The target is a right handed beta helix domain-containing protein from Salinibacter ruber, possibly just one domain of it: MTFAENVQLEVFAILPAAIEAQGTAGNPIRMTATEGNEMPGWWQGIYLRDDFGGTLSNVIIRHGGGASSPANITAEQVLPGLDAQGSLTVENSRIEDSGKHGIACNDAGIDLTAQGNAFAGIPGKPITGCGTE

The starting design is a 71-residue minibinder: MKIHVKLIFEGDEILVLVHYDENDPENKRELVVPLEPGELRIYEDEVKGVLVSAIVYPNGSIKIEVEEKPN

This is the structural model for those sequences.
Amino acid sequence: MTFAENVQLEVFAILPAAIEAQGTAGNPIRMTATEGNEMPGWWQGIYLRDDFGGTLSNVIIRHGGGASSPANITAEQVLPGLDAQGSLTVENSRIEDSGKHGIACNDAGIDLTAQGNAFAGIPGKPITGCGTE
Amino acid sequence: MKIHVKLIFEGDEILVLVHYDENDPENKRELVVPLEPGELRIYEDEVKGVLVSAIVYPNGSIKIEVEEKPN
Repeated sequence: MTFAENVQLEVFAILPAAIEAQGTAGNPIRMTATEGNEMPGWWQGIYLRDDFGGTLSNVIIRHGGGASSPANITAEQVLPGLDAQGSLTVENSRIEDSGKHGIACNDAGIDLTAQGNAFAGIPGKPITGCGTE
Repeated sequence: MKIHVKLIFEGDEILVLVHYDENDPENKRELVVPLEPGELRIYEDEVKGVLVSAIVYPNGSIKIEVEEKPN
């Protein structure tokens, strides 16, 4: 699938909500800029808030980390007073050509499991601010 | 009883599954959200005090909200 300029996929989870993107090695799920616009920071990327969970597996995500987003995948704890922490598994995925970071969290209480991933074209850090660092 | 919401990427669609009972996978409701830019589109469902909405903006941005609705 492709994304137009500055597009964001946001999950705002005041109650538990999981994102599930499970491709295969032979048929990965692609999340990239529109054809002809393959550049870092073209779109905002995925933005997960508060009580999120789920798995990204065999995903190719590129060209996120636009002006308002720190990464291809951004996870934040924003609402005060929530007892639940967000979590995310990212595995066997390519995280590439971000305008900034690969995966960025704003709180070390966010539980990131990251394994078997490949990062390329990340001017910032592959992973920053998450609980598994 | 705990309501579980999952967002699943399938081709050019996002499937939003709402389970009323997490121990009964057949007790569910389904919102299908096509991933295409165009006019503003709003998909929403209210189940047992939980409001699930998917907003597709004209530029193609997608906001999925899961929140408790007041009684």

The site centres on two target segments, Q8 to L15 and A17 to E20. The binder's sixth and first strands, respectively, pair with them through backbone hydrogen bonds, while binder F9 sits among target M1, L9, I19, A21 and M31. All structures and binding changes here come from computational prediction, and none has been measured. Below, residues belong to the binder unless marked as the target's, and the baseline is the best design so far.

The first candidate is E30K+E68P. E30, in the third strand, has no stable contact with the target, while E68, at the end of the sixth, rests against target L15. The pair is expected to give a stronger binder and becomes the baseline. P68 touches both target I14 and L15, and K30 stays out of contact. Proline plausibly suits this nonpolar patch better than a charged glutamate, though the two mutations are not tested separately.

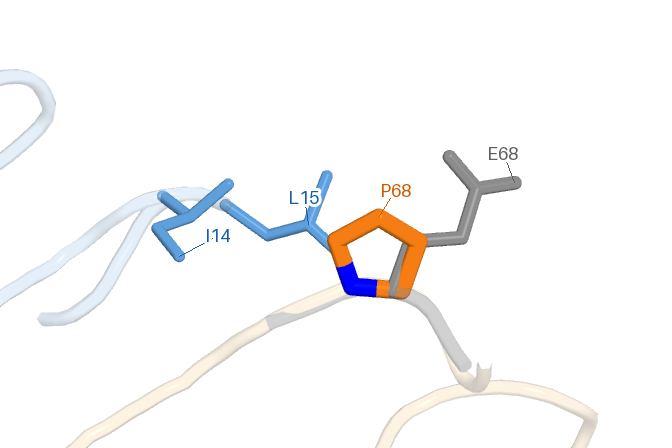
E68P beside target I14 and L15, with the old side chain in gray, the new one in orange and target residues in blue. Only one of the repeated predictions is pictured each time, with dashes for its possible hydrogen bonds; a bond that most other predictions lack is treated as absent in the text.

K6N+I8R changes two first-strand residues that only graze target E20. A weaker binder is expected, so both are dropped. N6 lies against target E20, R8 finds no lasting partner, and backbone hydrogen bonds disappear from L7 to target A18 and from V66 to target L15. Asparagine is a poor strand former and may loosen the pairing, but R8 could share the blame.

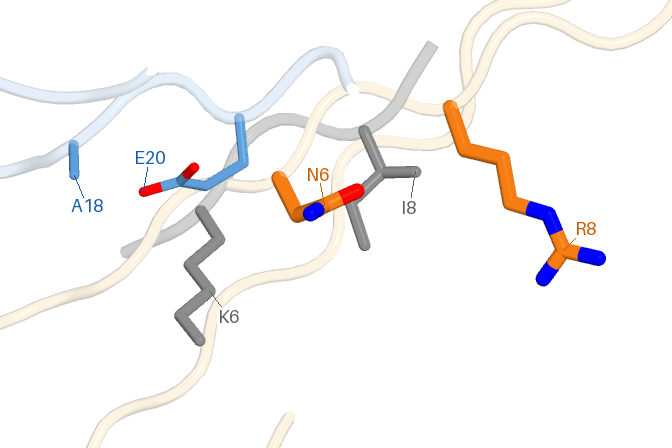
K6N+I8R with target A18 and E20.

Next comes I14Q+I64V+V66S+E67K. I14 touches target L9, I64 and V66 take part in the backbone pairing, V66 also contacts target L15 and A17, and E67 lies against target I14. Predicted binding is about the same, and the baseline stays. Q14 loses its contact, and S66 trades nonpolar packing for a hydrogen bond to the backbone of target L15. K67 still reaches target I14, although P68 no longer does. The backbone pairing at positions 64 and 66 survives, which may explain the tolerance.

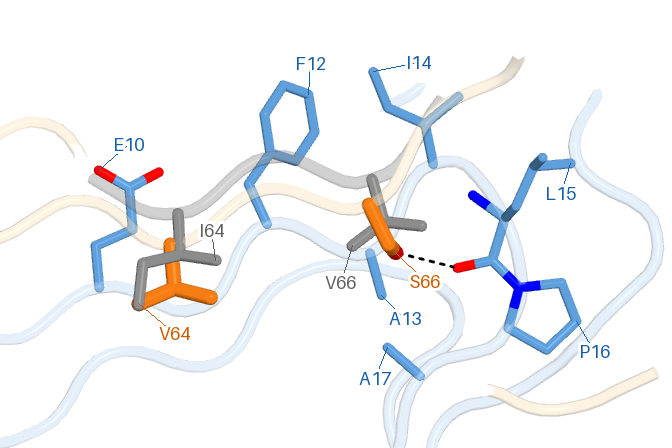
V66S and I64V along target E10 and F12 to A17.

K2I alters a loop residue near the N terminus that makes no consistent target contact. This candidate is expected to be neither stronger nor weaker and is set aside. I2 also finds nothing to touch, and a new contact between I64 and target V11 brings no evident benefit.

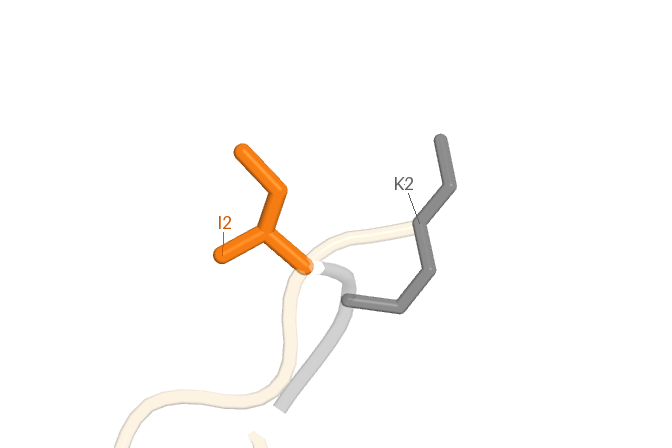
K2I, with no target residue near enough to draw.

E65L replaces a sixth-strand glutamate that lies across target F12 and I14. The result is expected to be a stronger binder, and the mutation is carried forward. L65 touches the same two residues, and neighbouring I64 picks up target V11. The likely reason is a better chemical match, since leucine can cover aromatic and aliphatic side chains without holding a charge against them.

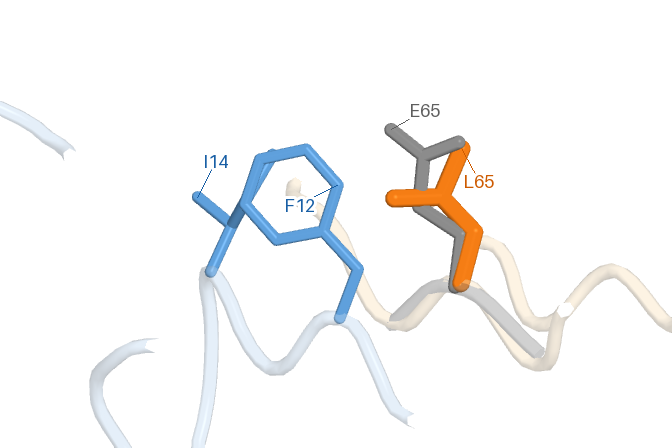
E65L with target F12 and I14.

K2I is then tried on the baseline containing L65, where K2 still lacks a regular partner. Expected binding is essentially unchanged, so lysine stays. I2 just brushes target P16, apparently too lightly to matter.

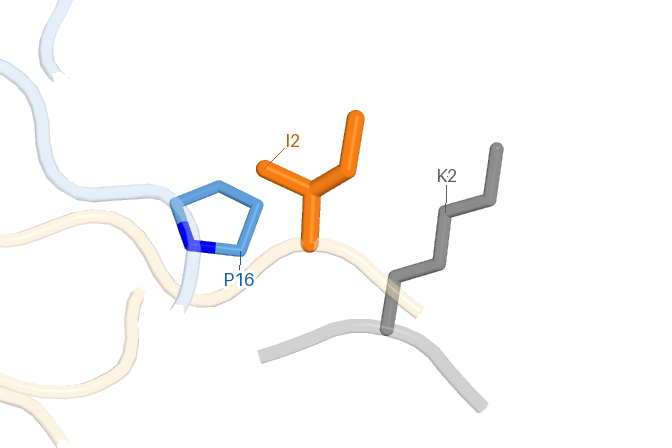
K2I near target P16.

H19F changes a second-strand residue with no persistent target contact. This one is expected to be a stronger binder and takes over as the baseline. F19 does not engage the target either, but the contacts along the N-terminal stretch shift. K2 now rests on target P16 and A17, and I3 forms a backbone hydrogen bond with target P16. In exchange, V5 leaves target A17, F9 leaves target I19, and L7 loses its backbone bond to target A18. The effect looks indirect, perhaps through internal packing that repositions the first strand.

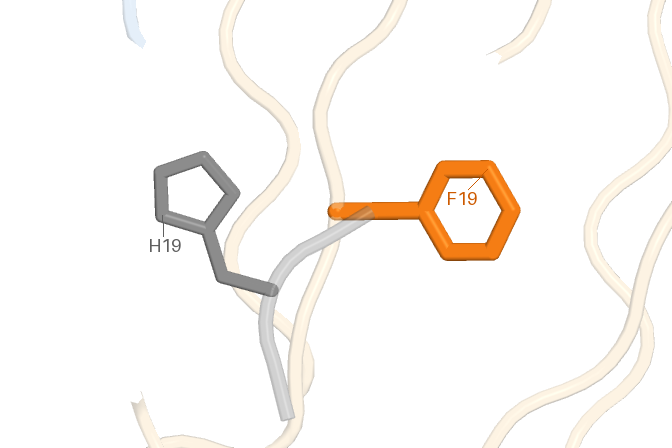
H19F, with the old binder laid onto the new pose and no target residue close enough to show.

N27D+I42V involves a loop residue and a fourth-strand residue, neither in regular contact with the target. The prediction is for a comparable binder, and neither mutation is kept. D27 and V42 also stay off the interface, consistent with the lack of effect.

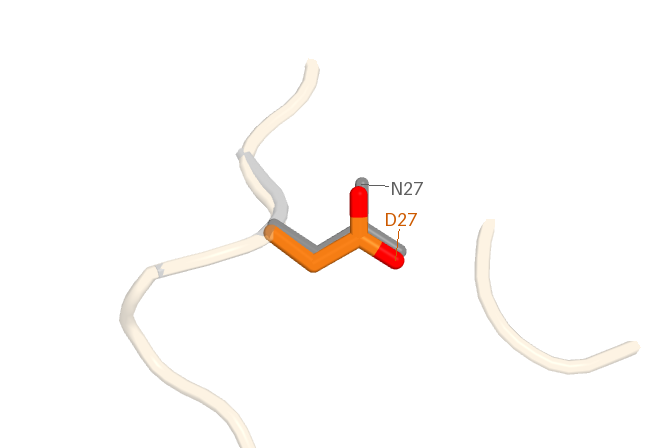
N27D, with no target residue within drawing range.

S61V replaces a sixth-strand serine that hydrogen bonds to the backbone of target Q8. It is expected to make a weaker binder and is discarded. V61 only skims target V7 and Q8. Along the strand, I62 gains target F3, and V66 swaps target A17 for A13. Valine has no hydroxyl, so the lost hydrogen bond is the simplest explanation.

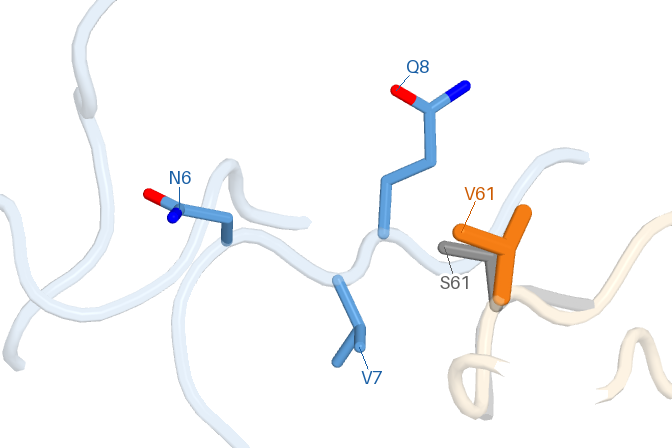
S61V beside target N6, V7 and Q8.

N59V+G60Y sits where a loop enters the sixth strand. N59 lightly touches target A4, N6 and V7, and G60 grazes target V7. The expectation is a weaker binder, leaving the baseline in place. V59 and Y60 make only glancing contacts. G11 gains a backbone hydrogen bond with target M1, but S61 loses its bond to target Q8. Asparagine and glycine both accommodate tight turns, so replacing them may distort the approach to S61.

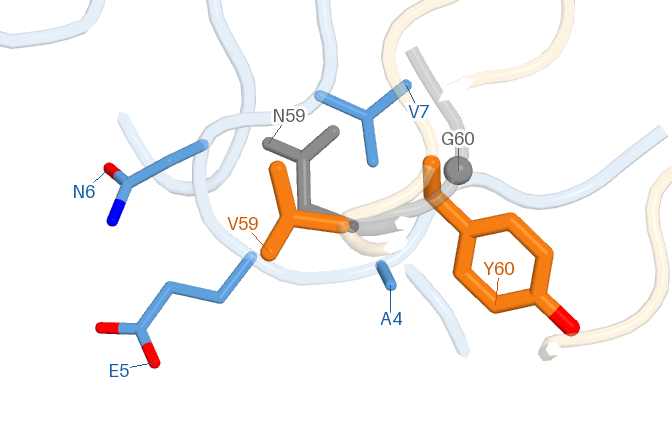
N59V+G60Y with target A4, E5, N6 and V7.

I14T changes a second-strand residue that by now only brushes target M1. No real change in binding is expected, and it is not adopted. T14 makes the same faint contact, suggesting that this position contributes little to the interface.

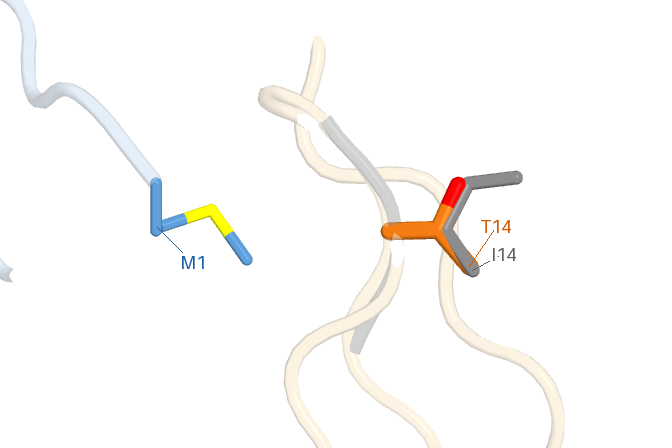
I14T near target M1.

L7R replaces a first-strand leucine that contacts target I19 and pairs its backbone with target E20. This candidate is expected to be a far weaker binder and is rejected. R7 retains both interactions, so the contacts alone do not explain the drop. A reasonable inference is that a long, charged side chain is costly in these largely hydrophobic surroundings.

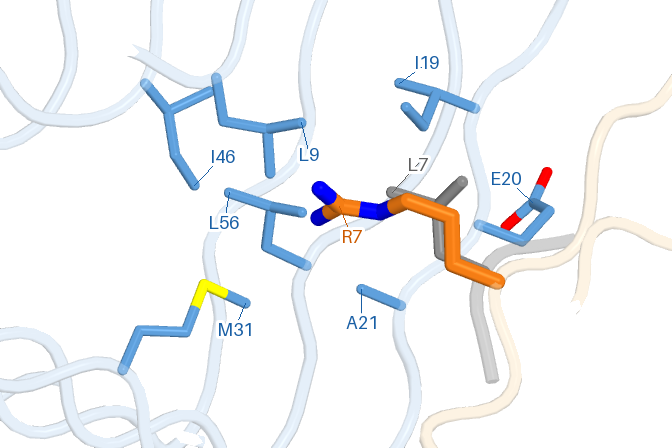
L7R among target L9, I19, E20, A21, M31, I46 and L56.

F9I+L65H changes both pairing strands. F9 nestles among target M1, L9, I29 and M31, while L65 covers target F12 and I14. A much weaker binder is expected, and the baseline holds. I9 reaches only target M1 and I29, H65 keeps only target F12, and L7 loses target I19. A new salt bridge from K63 to target E10 apparently cannot compensate. Both mutations reduce nonpolar coverage, and either or both could be responsible.

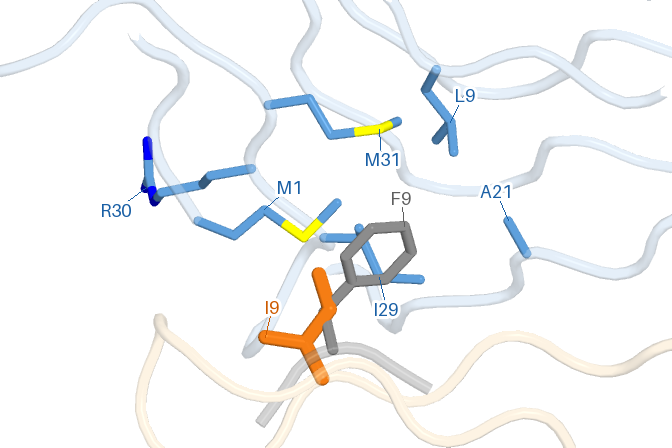
F9I among target M1, L9, A21, I29 and M31.

In K2G+K6T+F9Y+L15R, the original K2 lies against target P16, A17 and A18, and F9 occupies its hydrophobic cluster. K6 grazes target E20, and L15, in the second strand, grazes target M1. The combination is expected to be a far weaker binder and is not retained. G2 and R15 have no stable contacts, T6 rests on target E20, and V5 loses target I19. Y9 stays in the cluster but exchanges target I29 for A21. Burying its hydroxyl may be costly, as may losing the packing at position 2, but the effects cannot be separated.

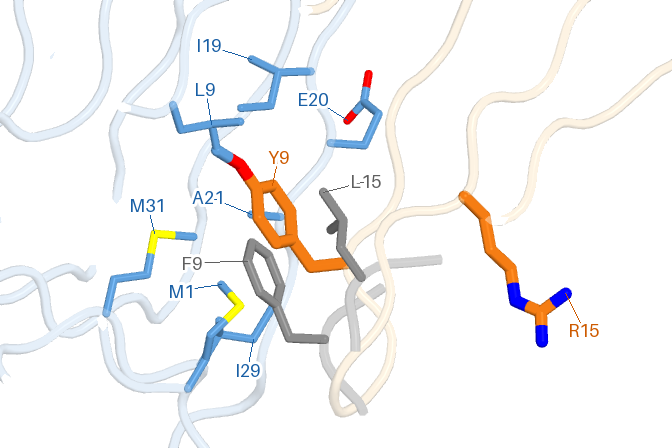
F9Y and L15R with target M1, L9, I19, A21, I29 and M31.

K2I+K6F+N23D+E39K again changes K2, on target P16 to A18, and K6, at the edge of target E20, along with two loop residues off the interface. Together they are expected to yield a stronger binder, and all four enter the baseline. I2 contacts target P16 and A17, F6 lies against target E20, and D23 and K39 remain unengaged. Elsewhere, D12 now touches target T2 and hydrogen bonds to its side chain and backbone, while V5 loses target I19. The D12 bonds may help, and isoleucine may suit position 2 now that it reaches the target, but no single mutation can be credited.

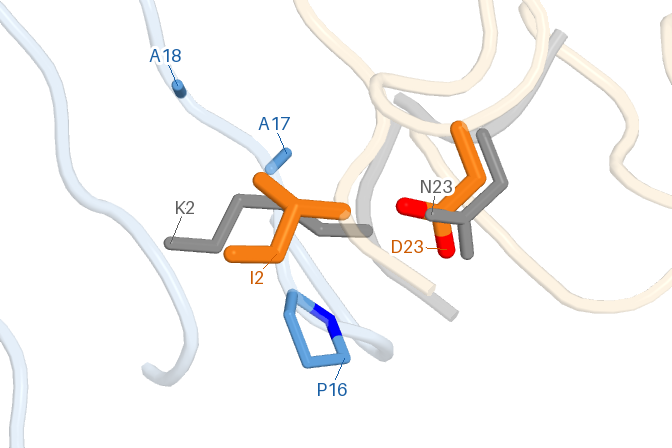
K2I and N23D, with target P16, A17 and A18.

G60F puts an aromatic ring on the glycine that skims target V7. The variant is expected to be a weaker binder, so glycine stays. F60 makes the same marginal contact, which offers no explanation. As with the candidate containing G60Y, a bulky residue may fit poorly with the backbone shape here.

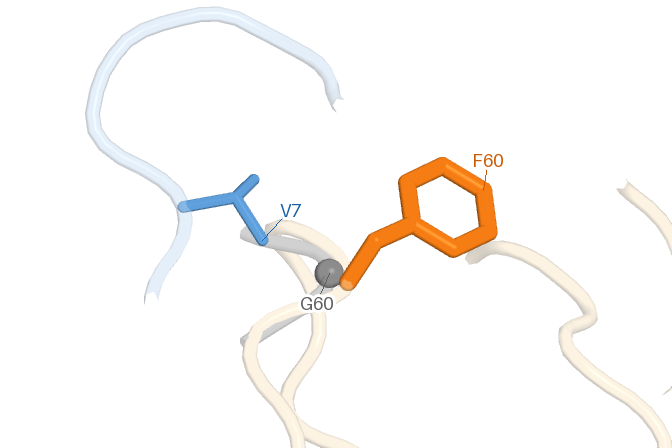
G60F beside target V7.

I2V shortens the side chain resting on target P16 and A17. It is expected to bind about equally well, and the baseline keeps isoleucine. V2 preserves both contacts, so the extra carbon seems dispensable.

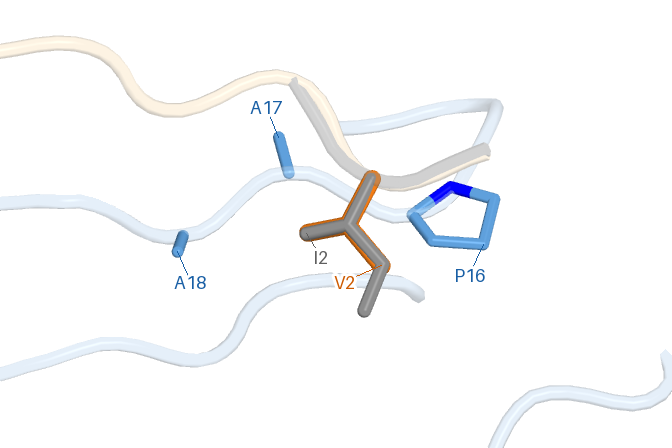
I2V with target P16, A17 and A18.

The best design overall carries K2I+K6F+H19F+N23D+E30K+E39K+E65L+E68P. It has a confidently predicted interface and is expected to be a far stronger binder than the start.

Its sequence is: MIIHVFLIFEGDEILVLVFYDEDDPENKRKLVVPLEPGKLRIYEDEVKGVLVSAIVYPNGSIKILVEPKPN

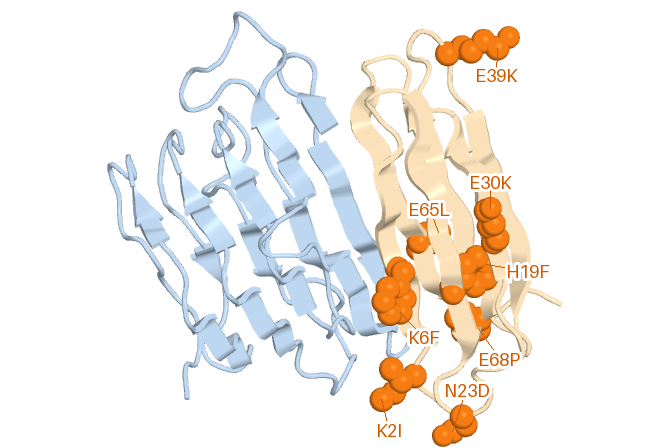
The whole final complex, with the target in pale blue, the binder in pale orange and side chains that differ from the start as orange spheres.

For this target, the predictions favor a binder that pairs two strands with it: binder I3, V5 and L7 with target P16, A18 and E20, and binder I62, I64 and V66 with target Q8, E10, F12 and I14. On that framework they favor hydrophobic side chains, with L7 against target I19, F9 among target M1, I29 and M31, and L65 over target F12 and I14. They also prefer serine at 61 for its bond to the backbone of target Q8, glycine at 60, and phenylalanine at 19, which seems to act indirectly. Proline at 68, isoleucine or valine at 2, phenylalanine at 6 and the bonds from D12 to target T2 all fit, though their benefits appear only in combinations.

The clearest thing to avoid is arginine at position 7, and by inference other charges there. The predictions also disfavor aromatic residues at 60 and loss of the hydroxyl at 61. F9 is best left alone, since both candidates that replace it are expected to be far weaker binders, although each carries other mutations too.